# Changing a minibinder against 5-carboxymethyl-2-hydroxymuconate isomerase

The starting design is a 71-residue minibinder that lays one strand alongside a strand of its target, 5-carboxymethyl-2-hydroxymuconate isomerase from Bacteroidales, and rests two helices on the neighboring helical surface.

Target: MVPEVLLTIDIVPLDQTMDEKVLLELIAPCLNRLKALKGSFDRNTDIQPSVGQYAQEDGSEKLTARVVLLISVGMQRALHLQQVFEAYHALLSYELPACLVNAHSEILRFQ

Starting binder: MSRRRRLTYTHVVEVDGRRETGILSQVVDGDSPRAKANFAEIAELVDAFEANGDNLTDEQADRMIAAGRNL

A model of the two together, with the target as the first chain:
Amino acid sequence: MVPEVLLTIDIVPLDQTMDEKVLLELIAPCLNRLKALKGSFDRNTDIQPSVGQYAQEDGSEKLTARVVLLISVGMQRALHLQQVFEAYHALLSYELPACLVNAHSEILRFQ
Amino acid sequence: MSRRRRLTYTHVVEVDGRRETGILSQVVDGDSPRAKANFAEIAELVDAFEANGDNLTDEQADRMIAAGRNL
């Protein structure tokens, strides 16, 4: 009925010996920027990354902070949100030069 | 050294029950005045979302999209 946008961000530090707590501290300012993508859906929901070893496309496992957002918007807003998220990805990549930032967005249709 | 980086963004949308995947890849020179100005615009709009209760007008969205495409 109302489309949802699934946004996924993987932040992979170039220094794979980094401690998970250090990675969380490194990305904390950027997480605050992502909360604006939640809209007015739920202001009490924290964005909590899942940190651990994640399989990469080449089959290797790498320390990664993964953020997944599910945002309910109308179809016109969903298309805009995908394009806005593209700009967010560029900003995050620019602000985190010690990391590779991979981003994916998907518009999900529900009935 | 250089702040030139290749950025790759993947998006998926379902059209008529089929999933269509788009990939945007661009090289960004983070030291260029154009890129710095556009990153500042993006950051300003993101900070405004946070400050003003997460409402983005169509005009603000268009500004943000344009800034991201003009890096």

Binder Thr10 and Val12 pair with the backbone of target Ala103, Ser105 and Ile107, while binder Tyr9 reaches between that strand and a target helix. Binder Phe39, Ile42, Val46 and Met64 cover a largely hydrophobic patch around target Tyr88 and Leu91. All structures and binding outcomes here are computed, not measured.

## 1. Arg5Pro and Ala43Val

Predicted binding is unchanged from the start, which remains the current lead. In the binder's first strand, proline touches target Ser93 but cannot donate arginine's hydrogen bonds to the Ser93 and Cys99 backbone. Binder Val43 only grazes target Leu91. These lost contacts do not explain the even result.

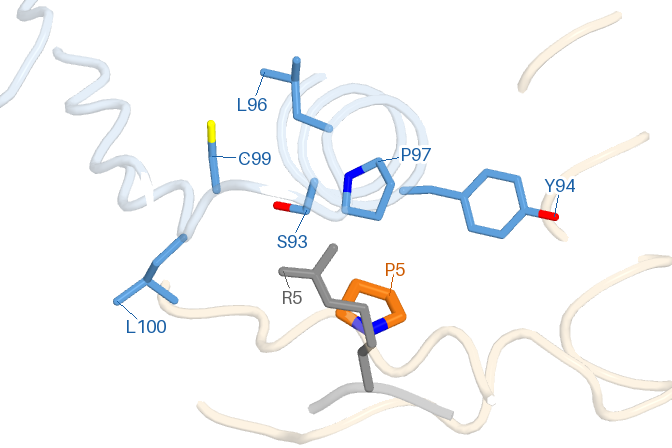
Arg5Pro near target Ser93 and Cys99, with the old side chain gray, the new one orange and target residues blue. These views use one predicted model apiece and draw its polar contacts as dashes; the text goes by what most predictions agree on, which may be fewer bonds.

## 2. Tyr9Arg, Phe39Trp and Arg69Lys

This variant ranks lower. The original residues meet target Phe85, Leu91 and Glu86, respectively, along one helix. The altered binder cannot be placed reliably, so its contacts are unknown and no single change can be blamed.

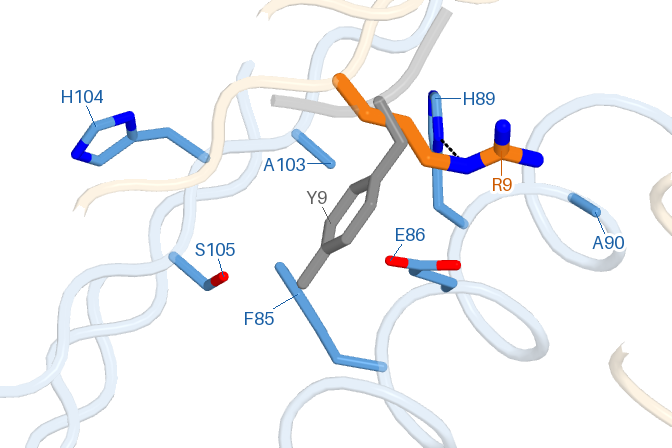
Tyr9Arg with target Phe85, Glu86 and His89.

## 3. Asp54Gly

The binder is predicted to bind more tightly and becomes the current lead. Aspartate in this loop hardly reaches target Ser40, whereas the glycine backbone hydrogen-bonds to target Arg77. Glycine's conformational freedom may let the loop and adjoining helix settle better.

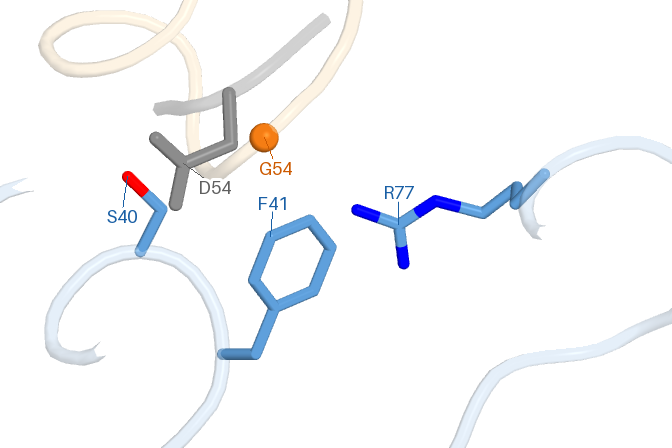
Asp54Gly near target Ser40 and Arg77, with the old binder overlaid on the new pose.

## 4. Tyr9Ser and Arg19Asn

The pair ranks about level and is not kept. Serine gives up tyrosine's contacts with target Gln82, Phe85 and Ser105 but hydrogen-bonds to Glu86, which may compensate. In the binder's second strand, Asn19 loses the salt bridge to target Glu106.

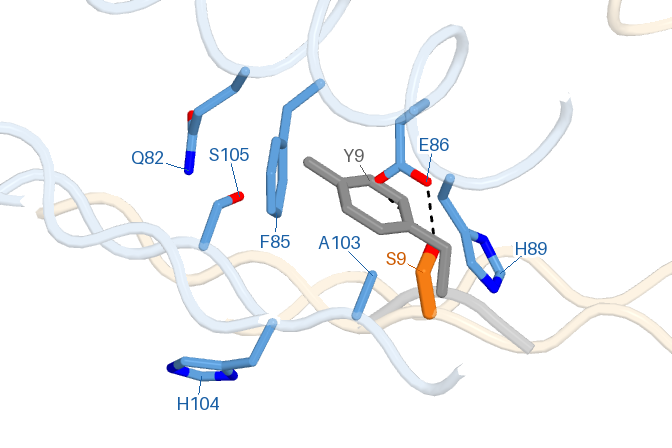
Tyr9Ser among target Phe85, Glu86 and His89.

## 5. Asn55Asp

Predicted binding is essentially unchanged, so the current lead stays. This loop asparagine only brushes target Arg77, and aspartate finds no lasting partner despite its complementary charge.

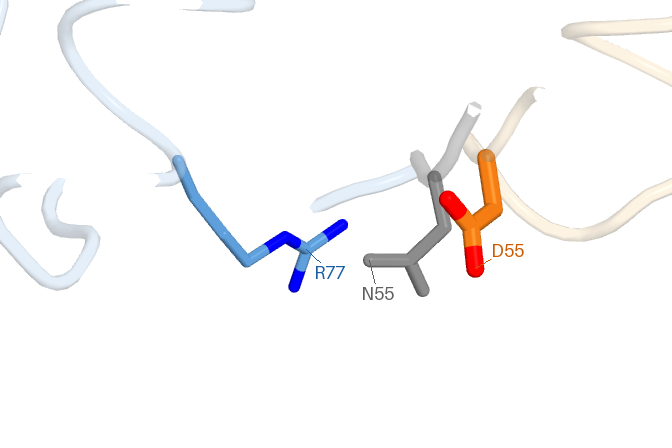
Asn55Asp with target Arg77.

## 6. Arg3Leu, Glu50Ile and Asn55Asp

The predicted effect is negative. Binder Leu3 meets target Pro97, while Ile50, in the binder's first helix, adds contact with target Leu37 but cannot hydrogen-bond to Tyr88 as glutamate does. Since Asn55Asp is neutral alone, the other changes are likelier causes.

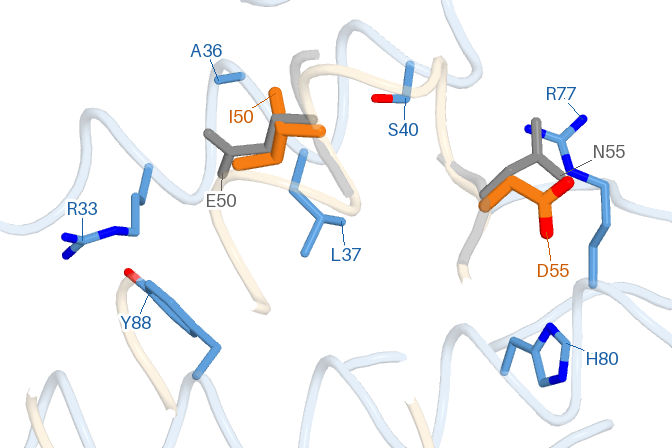
Glu50Ile and Asn55Asp with target Ala36, Leu37, His80 and Tyr88.

## 7. Thr8Lys, Phe49Tyr and Gly54Glu

Together these are predicted to destabilize the complex. Binder Lys8 gains a salt bridge to target Glu57, but binder Glu54 loses the backbone bond to target Arg77. Binder Phe49 nestles among target Leu37, Phe41, Val84 and Tyr88, whereas tyrosine rests on Ala36, perhaps because its hydroxyl suits that hydrophobic pocket poorly.

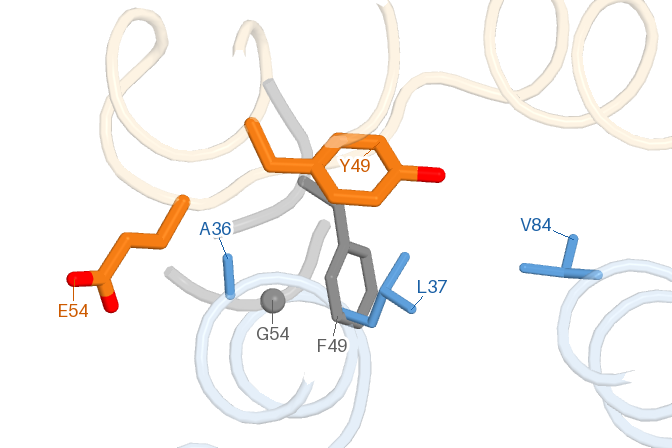
Phe49Tyr and Gly54Glu with target Ala36, Leu37 and Val84, the old binder overlaid on the new pose.

## 8. Thr10Leu

Predicted binding is reduced. Threonine pairs with the backbone of target Ala103 and Ser105 and hydrogen-bonds to His104. Leucine loses all of this and merely skims target Gln82 and Glu86. A small, beta-branched polar residue probably helps hold the strand in place.

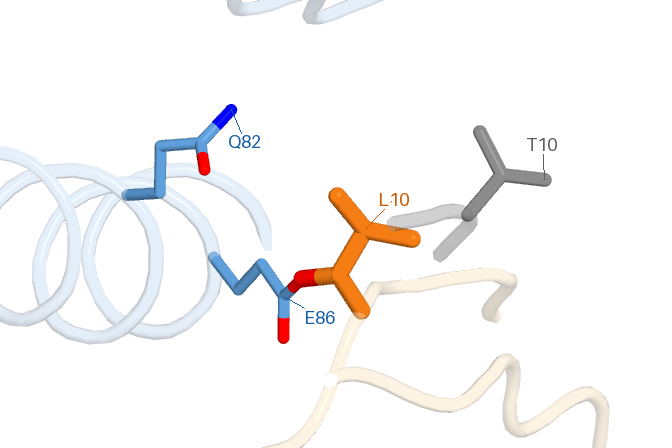
Thr10Leu with target Gln82 and Glu86, the old binder overlaid on the new pose.

## 9. Leu7Tyr and Phe49Leu

The predicted effect is neutral, and neither change is kept. Binder Tyr7 retains contact with target Ala90 and Ser93 and adds a hydrogen bond to the Tyr94 backbone. Binder Leu49 leaves the hydrophobic pocket for target Ala36, so a gain and a loss may cancel.

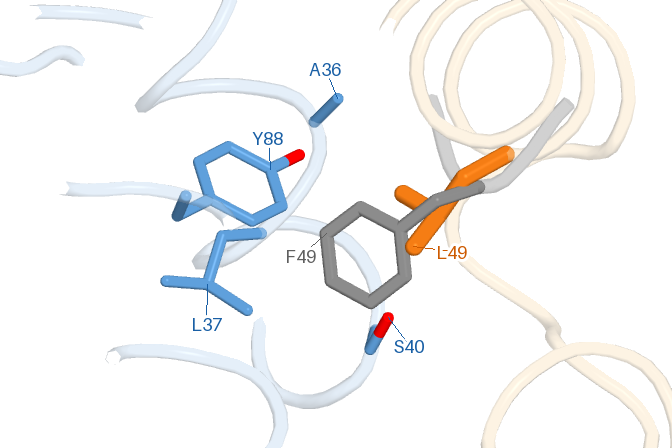
Phe49Leu near target Ala36, Leu37 and Tyr88, with the old binder overlaid on the new pose.

## 10. Arg3Pro, Tyr9Lys and Lys36Ala

This combination is predicted to bind more weakly. Binder Lys9 forms a salt bridge with target Glu86 but gives up the ring's packing against Phe85, His89 and Ala103. That trade is a plausible cause, since binder positions 3 and 36 have little contact before or after.

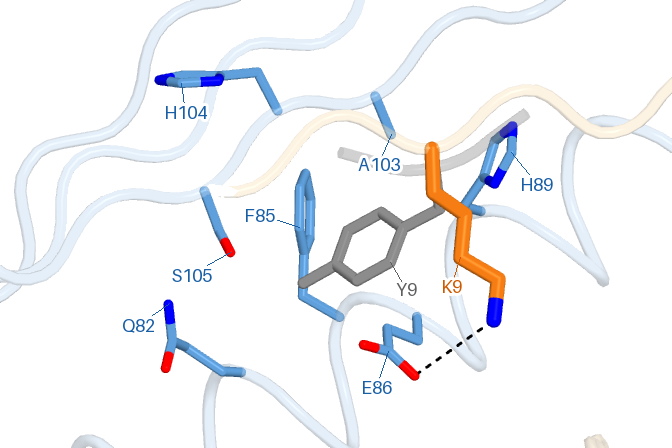
Tyr9Lys among target Phe85, Glu86 and His89.

## 11. Tyr9His, Val12Thr and Glu50His

The variant ranks lower than the current lead. Binder His9 still meets the target helix but no longer reaches target Ala103 and Ser105. Binder Thr12 maintains strand pairing, and binder His50 hydrogen-bonds to target Ala36, Ser40 and Tyr88. The shorter ring at position 9 is one suspect, though it is not isolated.

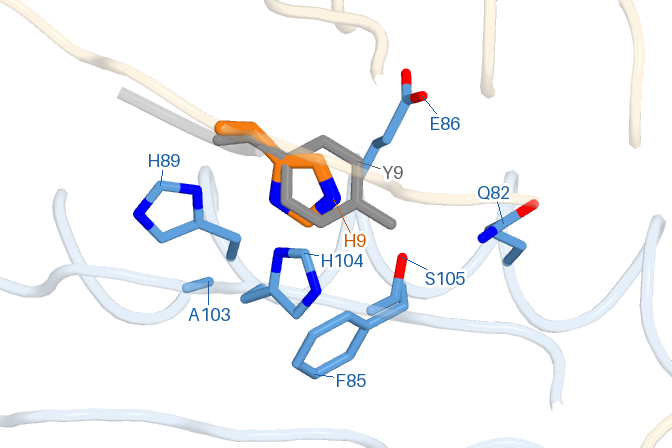
Tyr9His with target Phe85, His89, Ala103 and Ser105.

## 12. Lys36Val, Glu50Trp and Arg69Asn

Predicted binding is sharply reduced. The changes remove binder Glu50, which hydrogen-bonds to target Tyr88, and binder Arg69, which pairs with target Glu86. Tryptophan may be too bulky here, but there is no dependable model of this complex to check that against.

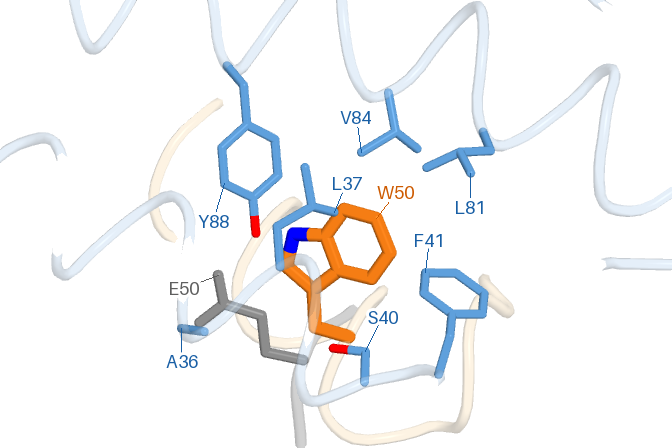
Glu50Trp near target Ala36, Ser40 and Tyr88, with the variant overlaid on the earlier design's pose.

## 13. Thr8Gln, Ile42Val and Ala43Phe

These changes have a negative predicted effect. The backbone of binder Gln8 bonds to target His89, valine preserves packing on target Ala87 and Leu91, and phenylalanine adds target Arg33. These local contacts do not explain the drop, though binder Thr10 loses its bond to target His104.

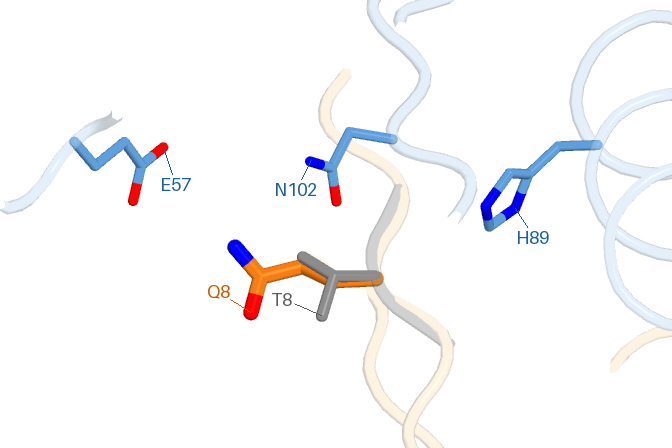
Thr8Gln with target Glu57, His89 and Asn102.

## 14. Arg5Glu

The charge reversal is predicted to destabilize the complex. Arginine hydrogen-bonds to the backbone of target Ser93, Leu96 and Cys99, while glutamate holds no stable contact. Because proline is tolerated in variant 1, the cost may come partly from placing a negative charge near backbone carbonyls.

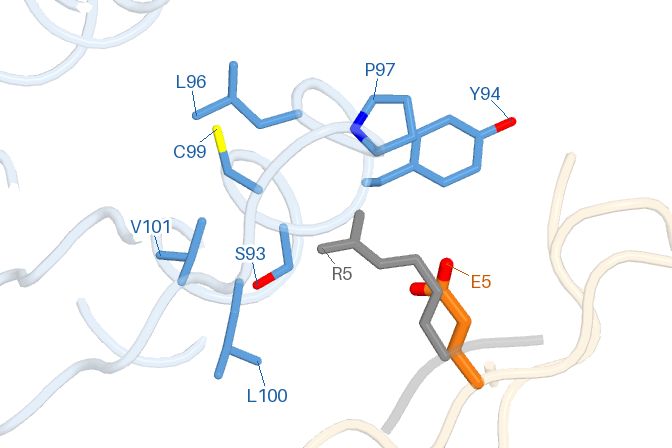
Arg5Glu near target Ser93, Leu96 and Cys99.

## 15. His11Arg and Ile65His

Predicted binding is improved, and both changes enter the current lead. Binder Arg11 lies against target Gln82, as histidine does, while His65 in the binder's second helix lets go of target Gln83. Binder Tyr9, Thr10 and Val12 all gain packing on target His104, suggesting a snugger strand.

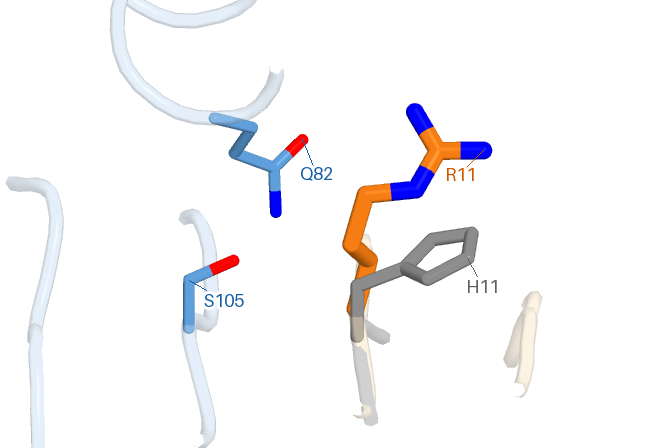
His11Arg with target Gln82 and Ser105.

## 16. Arg11His

Restoring histidine alone ranks lower. It scarcely contacts target Gln82, and binder Tyr9 and Thr10 lose their packing on target His104. This suggests that arginine contributes to the previous gain.

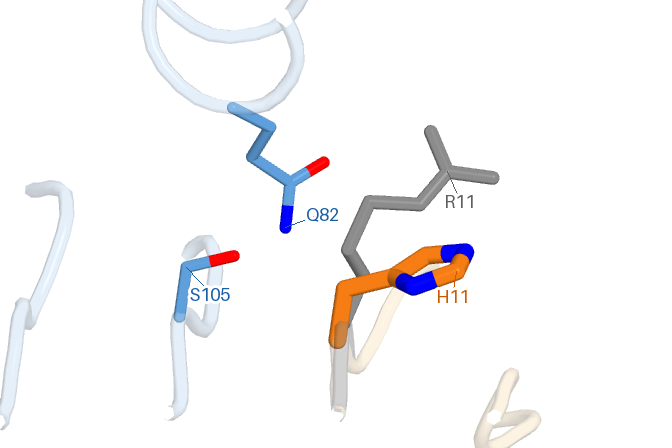
Arg11His with target Gln82 and Ser105.

## 17. Tyr9Asn

With asparagine, the binder is predicted to bind more weakly. It touches target Glu86 and hydrogen-bonds to His89, but loses tyrosine's reach across Gln82, Phe85 and the target strand. That lost coverage probably matters, and asparagine lacks the possibly compensating bond to target Glu86 seen with serine.

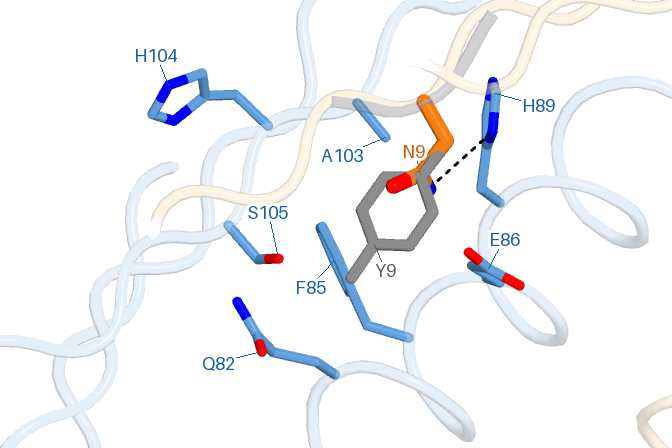
Tyr9Asn among target Phe85, Glu86, His89 and Ser105.

## 18. Arg11His, Val12Thr and Gly30Met

This set is predicted to stabilize the complex and becomes the current lead. In a binder loop, Met30 supplies a hydrophobic side chain against target Tyr94, which glycine hardly reaches. Binder Thr12 keeps valine's backbone bonds, and binder His11 again only brushes target Gln82. Since Arg11His alone is unfavorable, one or both of its companions presumably outweigh it.

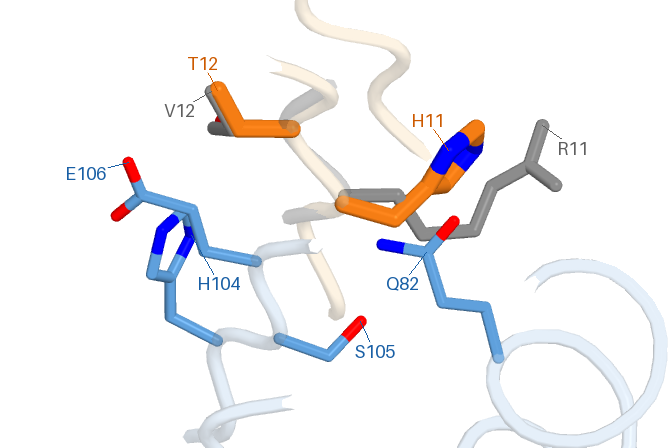
Val12Thr and Arg11His with target Gln82, His104, Ser105 and Glu106.

## What the predictions favor for this target

Variant 18 is the best overall and ranks far higher than the start. It carries Val12Thr, Gly30Met, Asp54Gly and Ile65His.

Final binder: MSRRRRLTYTHTVEVDGRRETGILSQVVDMDSPRAKANFAEIAELVDAFEANGGNLTDEQADRMHAAGRNL

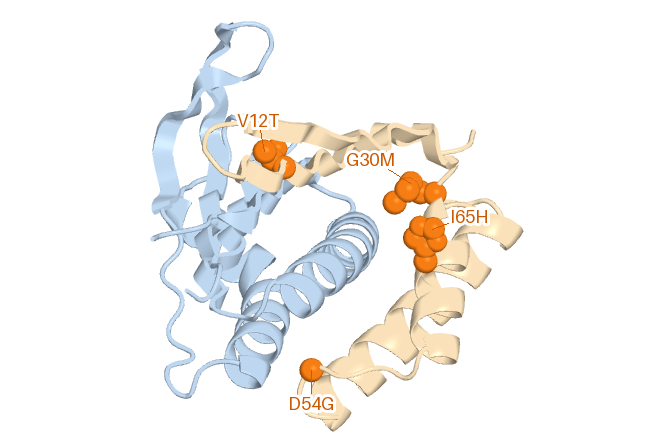
The final complex, with the target pale blue, the binder pale orange and side chains that differ from the start as orange spheres.

The predictions favor a binder strand paired with target Ala103 to Ile107, with threonine at binder position 10 and a beta-branched residue at 12. Binder Tyr9 bridges the target's helix and strand, and binder Arg5 donates hydrogen bonds to the backbone around target Cys99.

On the helical surface, the favored binder places hydrophobic side chains at 39, 42, 46 and 64, and Phe49 in the pocket by target Leu37 and Phe41. Binder Glu50 bonds to target Tyr88, and binder Arg69 pairs with target Glu86. Glycine at binder position 54 improves predicted binding on its own, whereas Met30 and Thr12 are supported only in combination.

The predictions argue against leucine at binder position 10, glutamate at 5 and asparagine at 9. Variants with arginine, lysine or histidine at 9, or with Glu50 replaced, also rank lower, although each carries other changes too.